Researcher: The target is an HD domain protein from Oscillospiraceae: MDELTKAYFFAQKAHLGQVDKGGNDYFLHPLAVSGKVKEIPLKVIALLHDVIEDTIFTADDLKSVGFSERTILAVMALSRKGDESYDDYLLRLSTNQDAVIVKIADLEHNADLSRISAPTQKDFARTQKYRAKLCFLKKIQKSV

The starting binder is a nanobody, numbered sequentially along its chain: EVQLVESGGGLVQAGGSLRLSCVASGITVRDALLAWYRQPPGNERDWVATISRRNILYADSVKGRFTVSRDNAKNTLYLQMNSLEPEDTATYYCWDINDDIWGQGTLVTVSS

In silico complex, binder last:
């Protein structure tokens, strides 16, 4: 089983029973983020990017399944630590180029107001914050 | 209202050093996500460095030569620039990323 197919089914199983704020199957989020990147290794990372953060599975579990070190390091970089502010997290993940590309796709997906049928002022404010962080990541991506 | 004021720019010979300051009001520099950018003449703004509460990240072009620091009592962000090269000639800006507020910039000219 190739790594992309393995990541698809692993992430689907890991997120089973989770829902987003709209009540939709949470797996649809990593699937959508995977669709926003082109390279197969990046699609693998995108599918797995919330597994460590949002499920019981660990980096060791990903290693046991046979994911590459590249994949595991990027997923770890994308996983926010419990005592870590979002700004500290964002700056830390910026040391991993694969993580930057996937986080840009993640933020683009989250900043898409067209996904919200009746956006509130809170939704607009949240989207503005995502866009500021997106702007920063795109600028450092160009510089490195 | 957030305001950022850069200072410390000037003319310096290649190999020299210069320290830039960014004085902030309306935010607490200790906790803010702040960046230094520079705009060489006739070019786009380039990222130099970013600092968060616990982390600092540098562009490869300035690693080992430039150091970002803070003085929390003065609510001021610093950029110490060593081993300056003519290619470092630019207007330097500080940026409050979360509020999307830029300073007015300070010009650094490095002569050969």

Modeller: All structures and outcomes here are computed rather than measured, so real binding may differ.

Researcher: Judge the N55D/L57G variant of the binder: does predicted binding to the target drop?

Modeller: Yes, it drops sharply, so the starting design stays. In CDR2, N55 hydrogen-bonds to the backbone of the target's D88, and both N55 and L57 rest against the target's L91. The variant has no reliable docked structure. Aspartate brings negative charge near an acidic residue, and glycine removes a nonpolar side chain beside L91. Either could be responsible.

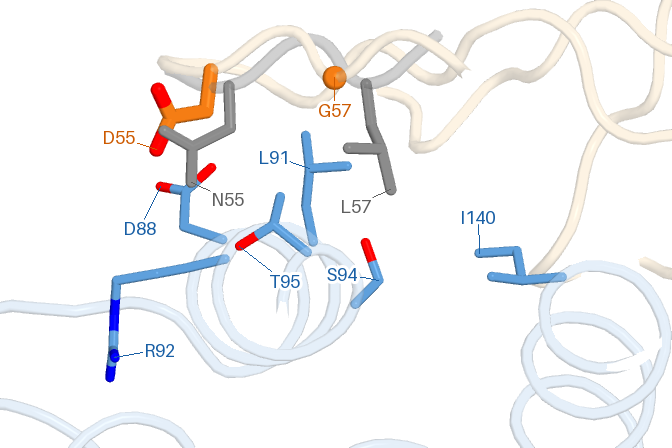
N55D/L57G near the target's D88 and L91, with old side chains in gray, new ones in orange and target residues in blue. In every panel, a dashed line is a polar contact in that particular model; the text follows the consensus of the predictions, so the two can differ.

Researcher: Could S52W/I97T boost binding to the target?

Modeller: No, it is expected to reduce binding greatly, and we keep neither substitution. S52 in CDR2 sits against the target's D87 and D88 and hydrogen-bonds to D88, while I97 in CDR3 touches the target's F136. The variant cannot be placed with confidence. Tryptophan may be too large for the serine's space, and threonine offers an aromatic ring less nonpolar surface, but their effects cannot be separated.

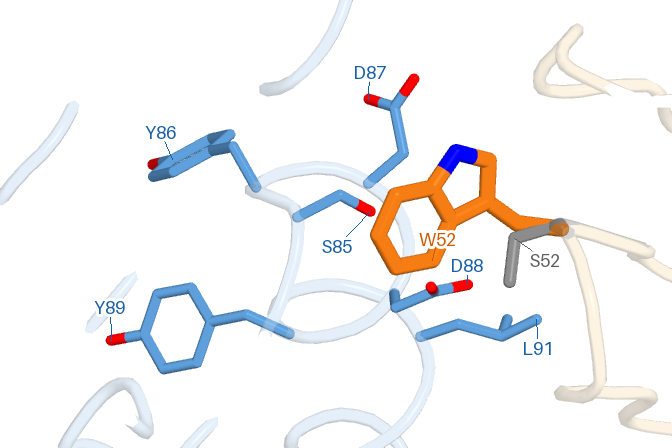
S52W near the target's D87, D88 and L91, with the variant laid onto the earlier design's pose.

Researcher: Does R53E show enhanced affinity over the starting design?

Modeller: Yes, predicted affinity is enhanced, making this the best design so far. This CDR2 residue hydrogen-bonds to the target's D88 through its backbone, both before and after. Glutamate also puts a negative charge close to D88, which would normally be unfavorable, so the contacts do not explain the gain.

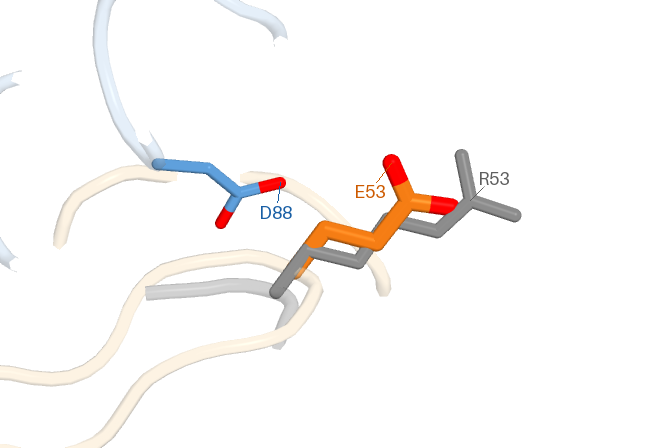
R53E beside the target's D88.

Researcher: With E53 carried forward, does L33W retain less affinity than the best design so far?

Modeller: Yes, it is predicted to retain far less, so leucine stays. L33 in CDR1 lies against D87 on a target helix, and with tryptophan there no dependable complex emerges. I infer that the rigid double ring needs more room than this spot offers.

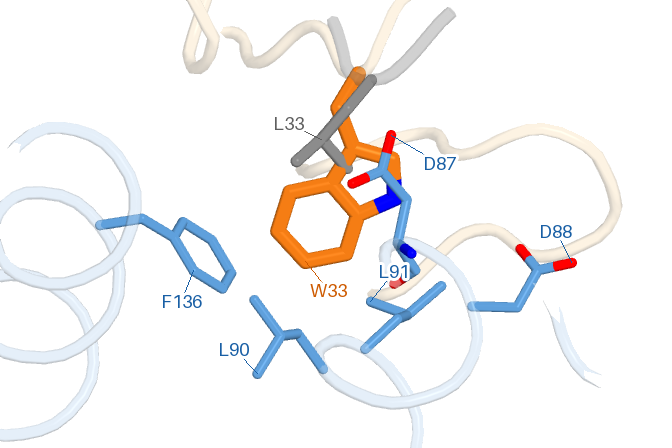
L33W near the target's D87, L91 and F136.

Researcher: Judge N55V: does binding drop?

Modeller: No, modelled binding holds steady, and we stay with N55. Valine gives up the hydrogen bond to the backbone of the target's D88 but nestles against D88 and L91. Elsewhere, the binder's L57 and W95 gain contact with the target's T95 and K139, respectively. That hydrogen bond seems dispensable, perhaps because nonpolar contact makes up for it.

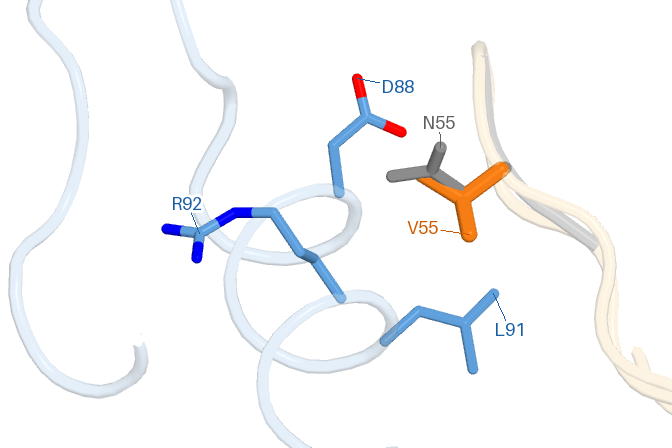
N55V beside the target's D88, L91 and R92.

Researcher: Could N55G strengthen binding?

Modeller: No, it likely weakens binding a great deal and is set aside. The prediction finds no trustworthy arrangement of the two proteins. Asparagine and valine both reach the target's L91, whereas glycine has no side chain to offer. It may also leave CDR2 too flexible.

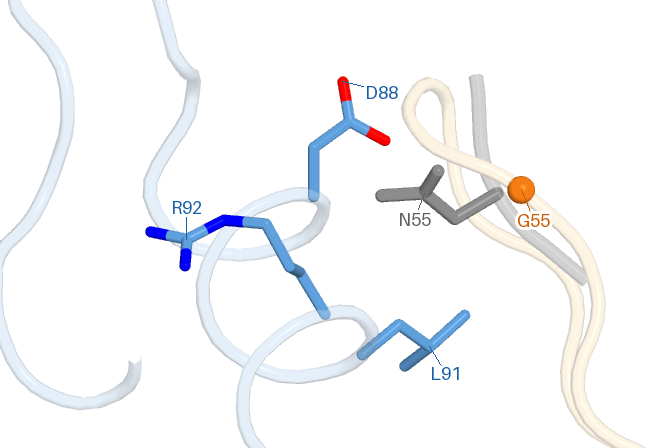
N55G near the target's D88, L91 and R92, with the variant laid onto the earlier design's pose.

Researcher: Does N98K show enhanced affinity over the best design so far?

Modeller: No, computed affinity is greatly diminished, so N98 remains. This CDR3 asparagine hydrogen-bonds to the target's D87 and K133, which suits an amide that can both donate and accept. Lysine can only donate, is longer, and would bring positive charge toward K133. That may be why the variant has no convincing placement.

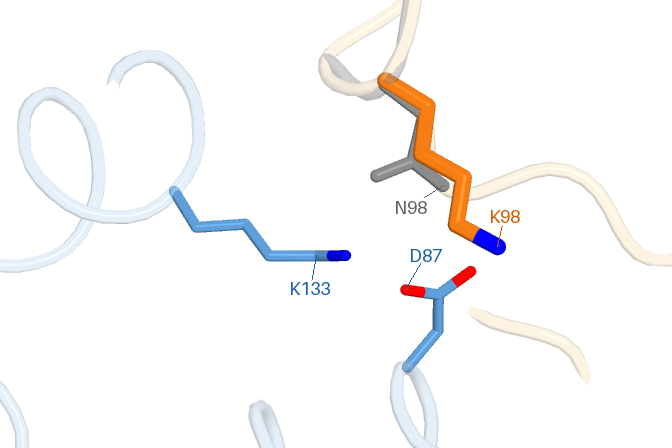
N98K near the target's D87 and K133, with the variant laid onto the earlier design's pose.

Researcher: Does E53V retain less affinity than the best design so far?

Modeller: Yes, far less in the prediction, and we keep E53. Valine removes the like charge near the target's D88, yet the docking becomes uncertain. The glutamate's hydrogen bond to D88 comes from its backbone, so one possibility is that valine, which branches close to the backbone, disturbs the shape of the loop.

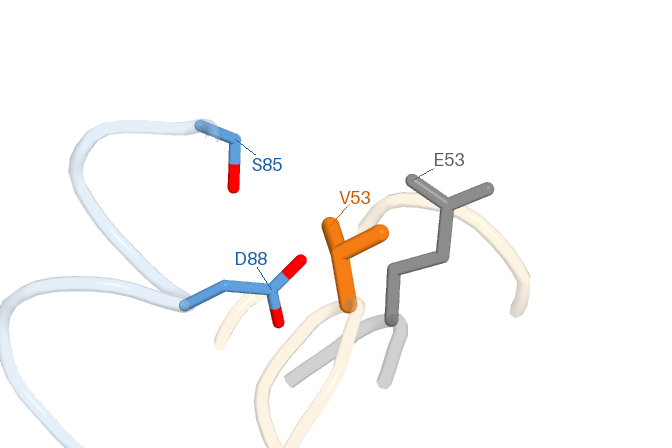
E53V near the target's S85 and D88, with the variant laid onto the earlier design's pose.

Researcher: Judge R54K: does binding drop?

Modeller: No, it is expected to hold steady, so the best design so far is unchanged. At this CDR2 position, arginine and lysine both lie against the target's D88 and hydrogen-bond to it through the backbone. Both are long and positively charged, which plausibly makes them interchangeable beside this acidic patch.

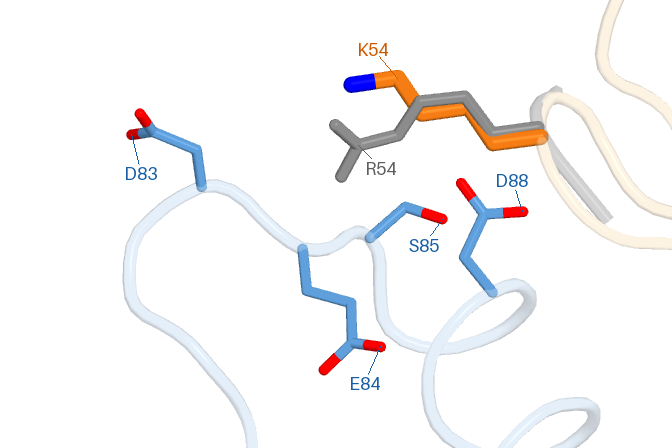
R54K near the target's D83, E84 and D88.

Researcher: Could E53G boost binding?

Modeller: No, it likely reduces binding severely, so glutamate stays. Glycine could in principle make the same backbone hydrogen bond to the target's D88, but no reliable complex is predicted. Arginine and glutamate both support docking here, while valine and glycine do not. This suggests that a long, polar side chain helps the loop hold its shape, although the contacts cannot confirm it.

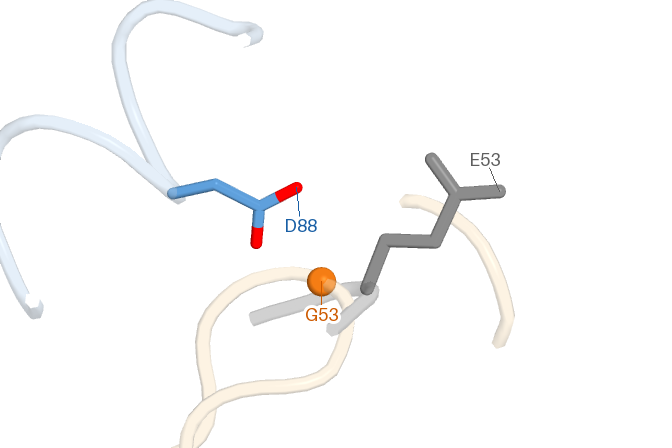
E53G near the target's D88, with the variant laid onto the earlier design's pose.

Researcher: Does I51F show enhanced affinity over the best design so far?

Modeller: No, predicted affinity is diminished, and I51 is kept. Isoleucine and phenylalanine at this CDR2 position each only graze the target's L91, and the binder's L57 even gains contact with the target's S94. The contacts do not account for the loss. The larger ring may fit less well within the nanobody itself.

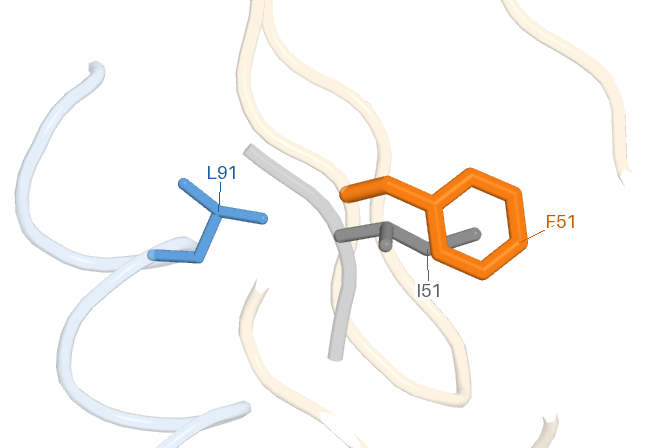
I51F near the target's L91.

Researcher: Does R54K/I97P retain less affinity than the best design so far?

Modeller: No, it is predicted to hold more, and both substitutions join E53 in the best design so far. K54 keeps the arginine's contacts with the target's D88. In CDR3, isoleucine touches the target's A132 and F136, whereas proline touches only F136.

The surrounding interface shifts too. The binder's L33 gains contact with the target's F136, L57 with T95, and W95 with K139. The binder's Y37 loses contact with the target's K139, and S52 stops resting against D87. Since R54K alone makes little difference, the gain probably comes from proline, alone or in concert with lysine. Its ring suits an aromatic neighbor and may stiffen CDR3.

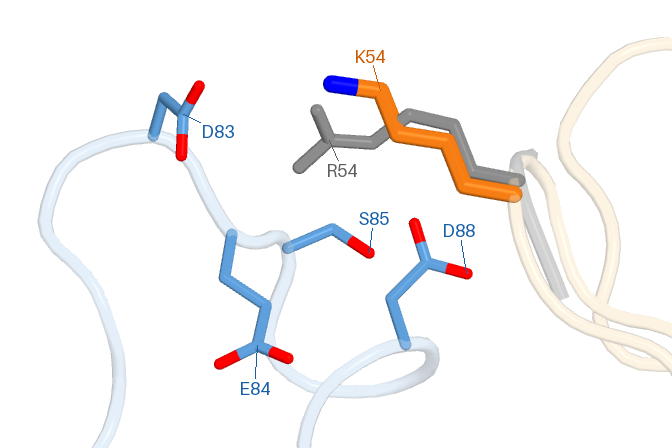
R54K, from the R54K/I97P design, near the target's D83, E84 and D88.

Researcher: Judge N55W on that background: does binding drop?

Modeller: Yes, computed binding drops steeply, so we do not adopt it. Tryptophan loses the asparagine's hydrogen bond to the backbone of the target's D88 and spreads across D88, L91 and R92. Valine loses that bond without harm, so these contacts leave the drop unexplained. The broad ring may fit awkwardly despite touching more of the target.

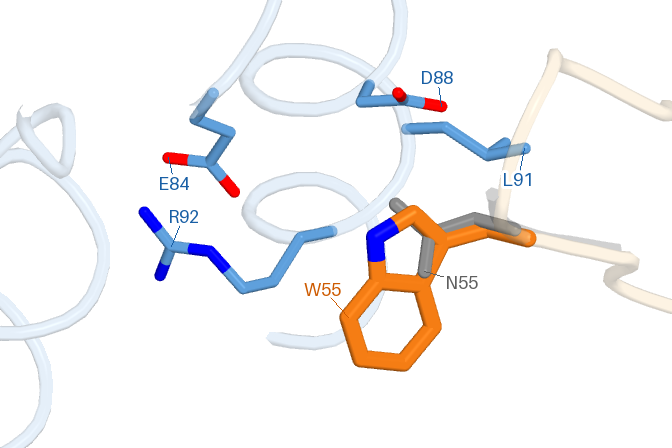
N55W near the target's E84, D88, L91 and R92.

Researcher: Could N55Y boost binding?

Modeller: Yes, it likely boosts binding, and Y55 enters the best design so far. Tyrosine also gives up the bond to the backbone of the target's D88. It lies against E84, D88, L91 and R92 and hydrogen-bonds to E84, in a target loop. Nearby, the binder's S52 gains contact with L91, and its K54 reaches the target's D83 to form a salt bridge. I infer that a narrower ring with a hydroxyl tip covers the helix while reaching the acidic loop, which tryptophan does not do.

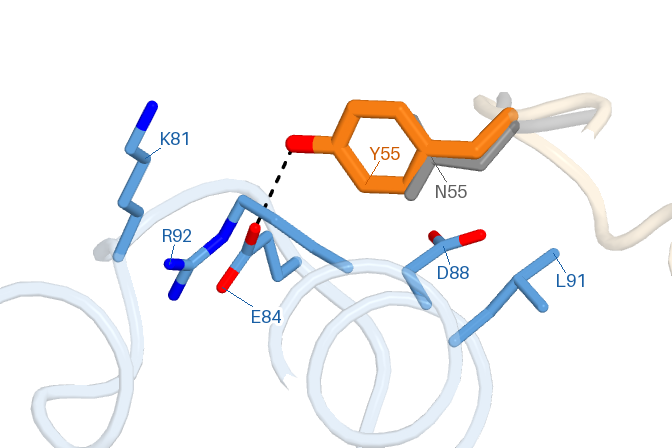
N55Y near the target's E84, D88, L91 and R92.

Researcher: Does Y55P show enhanced affinity over the best design so far?

Modeller: No, modelled affinity is much diminished, and tyrosine stays. The variant has no credible docked arrangement. Proline has neither the hydroxyl to bond with the target's E84 nor the reach to span D88, L91 and R92. Its constrained backbone may also distort CDR2.

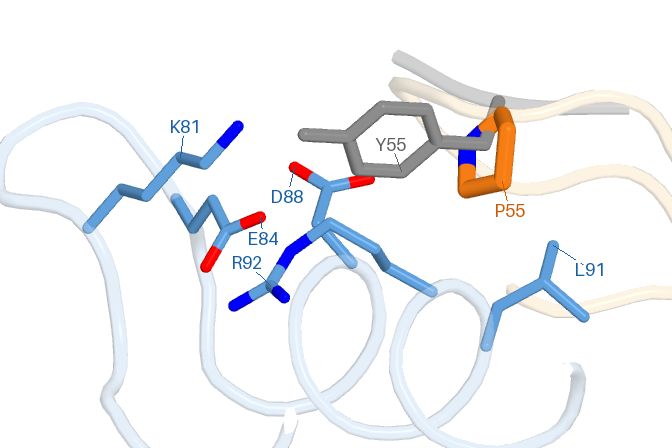
Y55P near the target's E84, D88, L91 and R92, with the variant laid onto the earlier design's pose.

Researcher: Which design is best overall?

Modeller: The one carrying R53E/R54K/N55Y/I97P. It is predicted to bind far better than the start, with a confidently modelled interface.

Its sequence is: EVQLVESGGGLVQAGGSLRLSCVASGITVRDALLAWYRQPPGNERDWVATISEKYILYADSVKGRFTVSRDNAKNTLYLQMNSLEPEDTATYYCWDPNDDIWGQGTLVTVSS

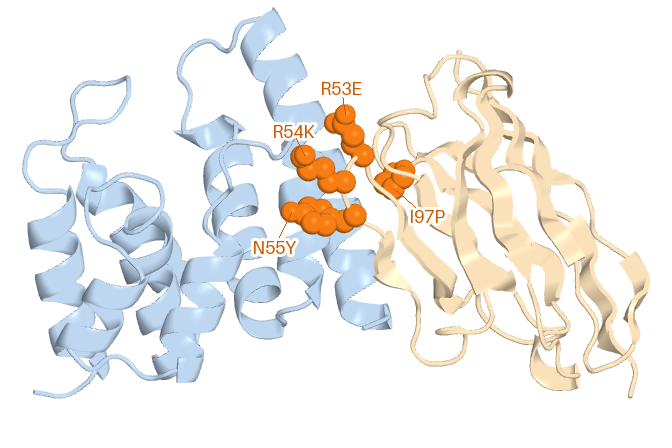
The whole final complex, with the target in pale blue, the binder in pale orange and the side chains that differ from the start as orange spheres.

Researcher: What does this target want from a binder?

Modeller: The predictions favor a CDR2 fitted around the target's D88 and L91 and reaching the acidic loop at D83 and E84. On the binder, that means a small hydrogen-bonding serine at 52, a long polar residue at 53, preferably glutamate, a positive side chain at 54 and tyrosine at 55. The binder's T50 and L57 help cover L91.

The target's F136 is the other main nonpolar contact, met by the binder's L33, T50, W95 and P97. The binder's N98 supplies an amide between the target's D87 and K133, and its framework W47 rests against the target's S143 and V144. The roles of T50, W47 and W95 rest on modelled contacts alone, and S52 and L57 are altered only in paired substitutions.

The predictions disfavor tryptophan at binder positions 33 and 55, phenylalanine at 51, valine or glycine at 53, glycine or proline at 55, and lysine at 98. N55D/L57G and S52W/I97T are also best avoided as pairs. Extra bulk alone is not rewarded: the favored side chains appear to fit the available space, meet nearby polar groups and preserve the shape of the loops.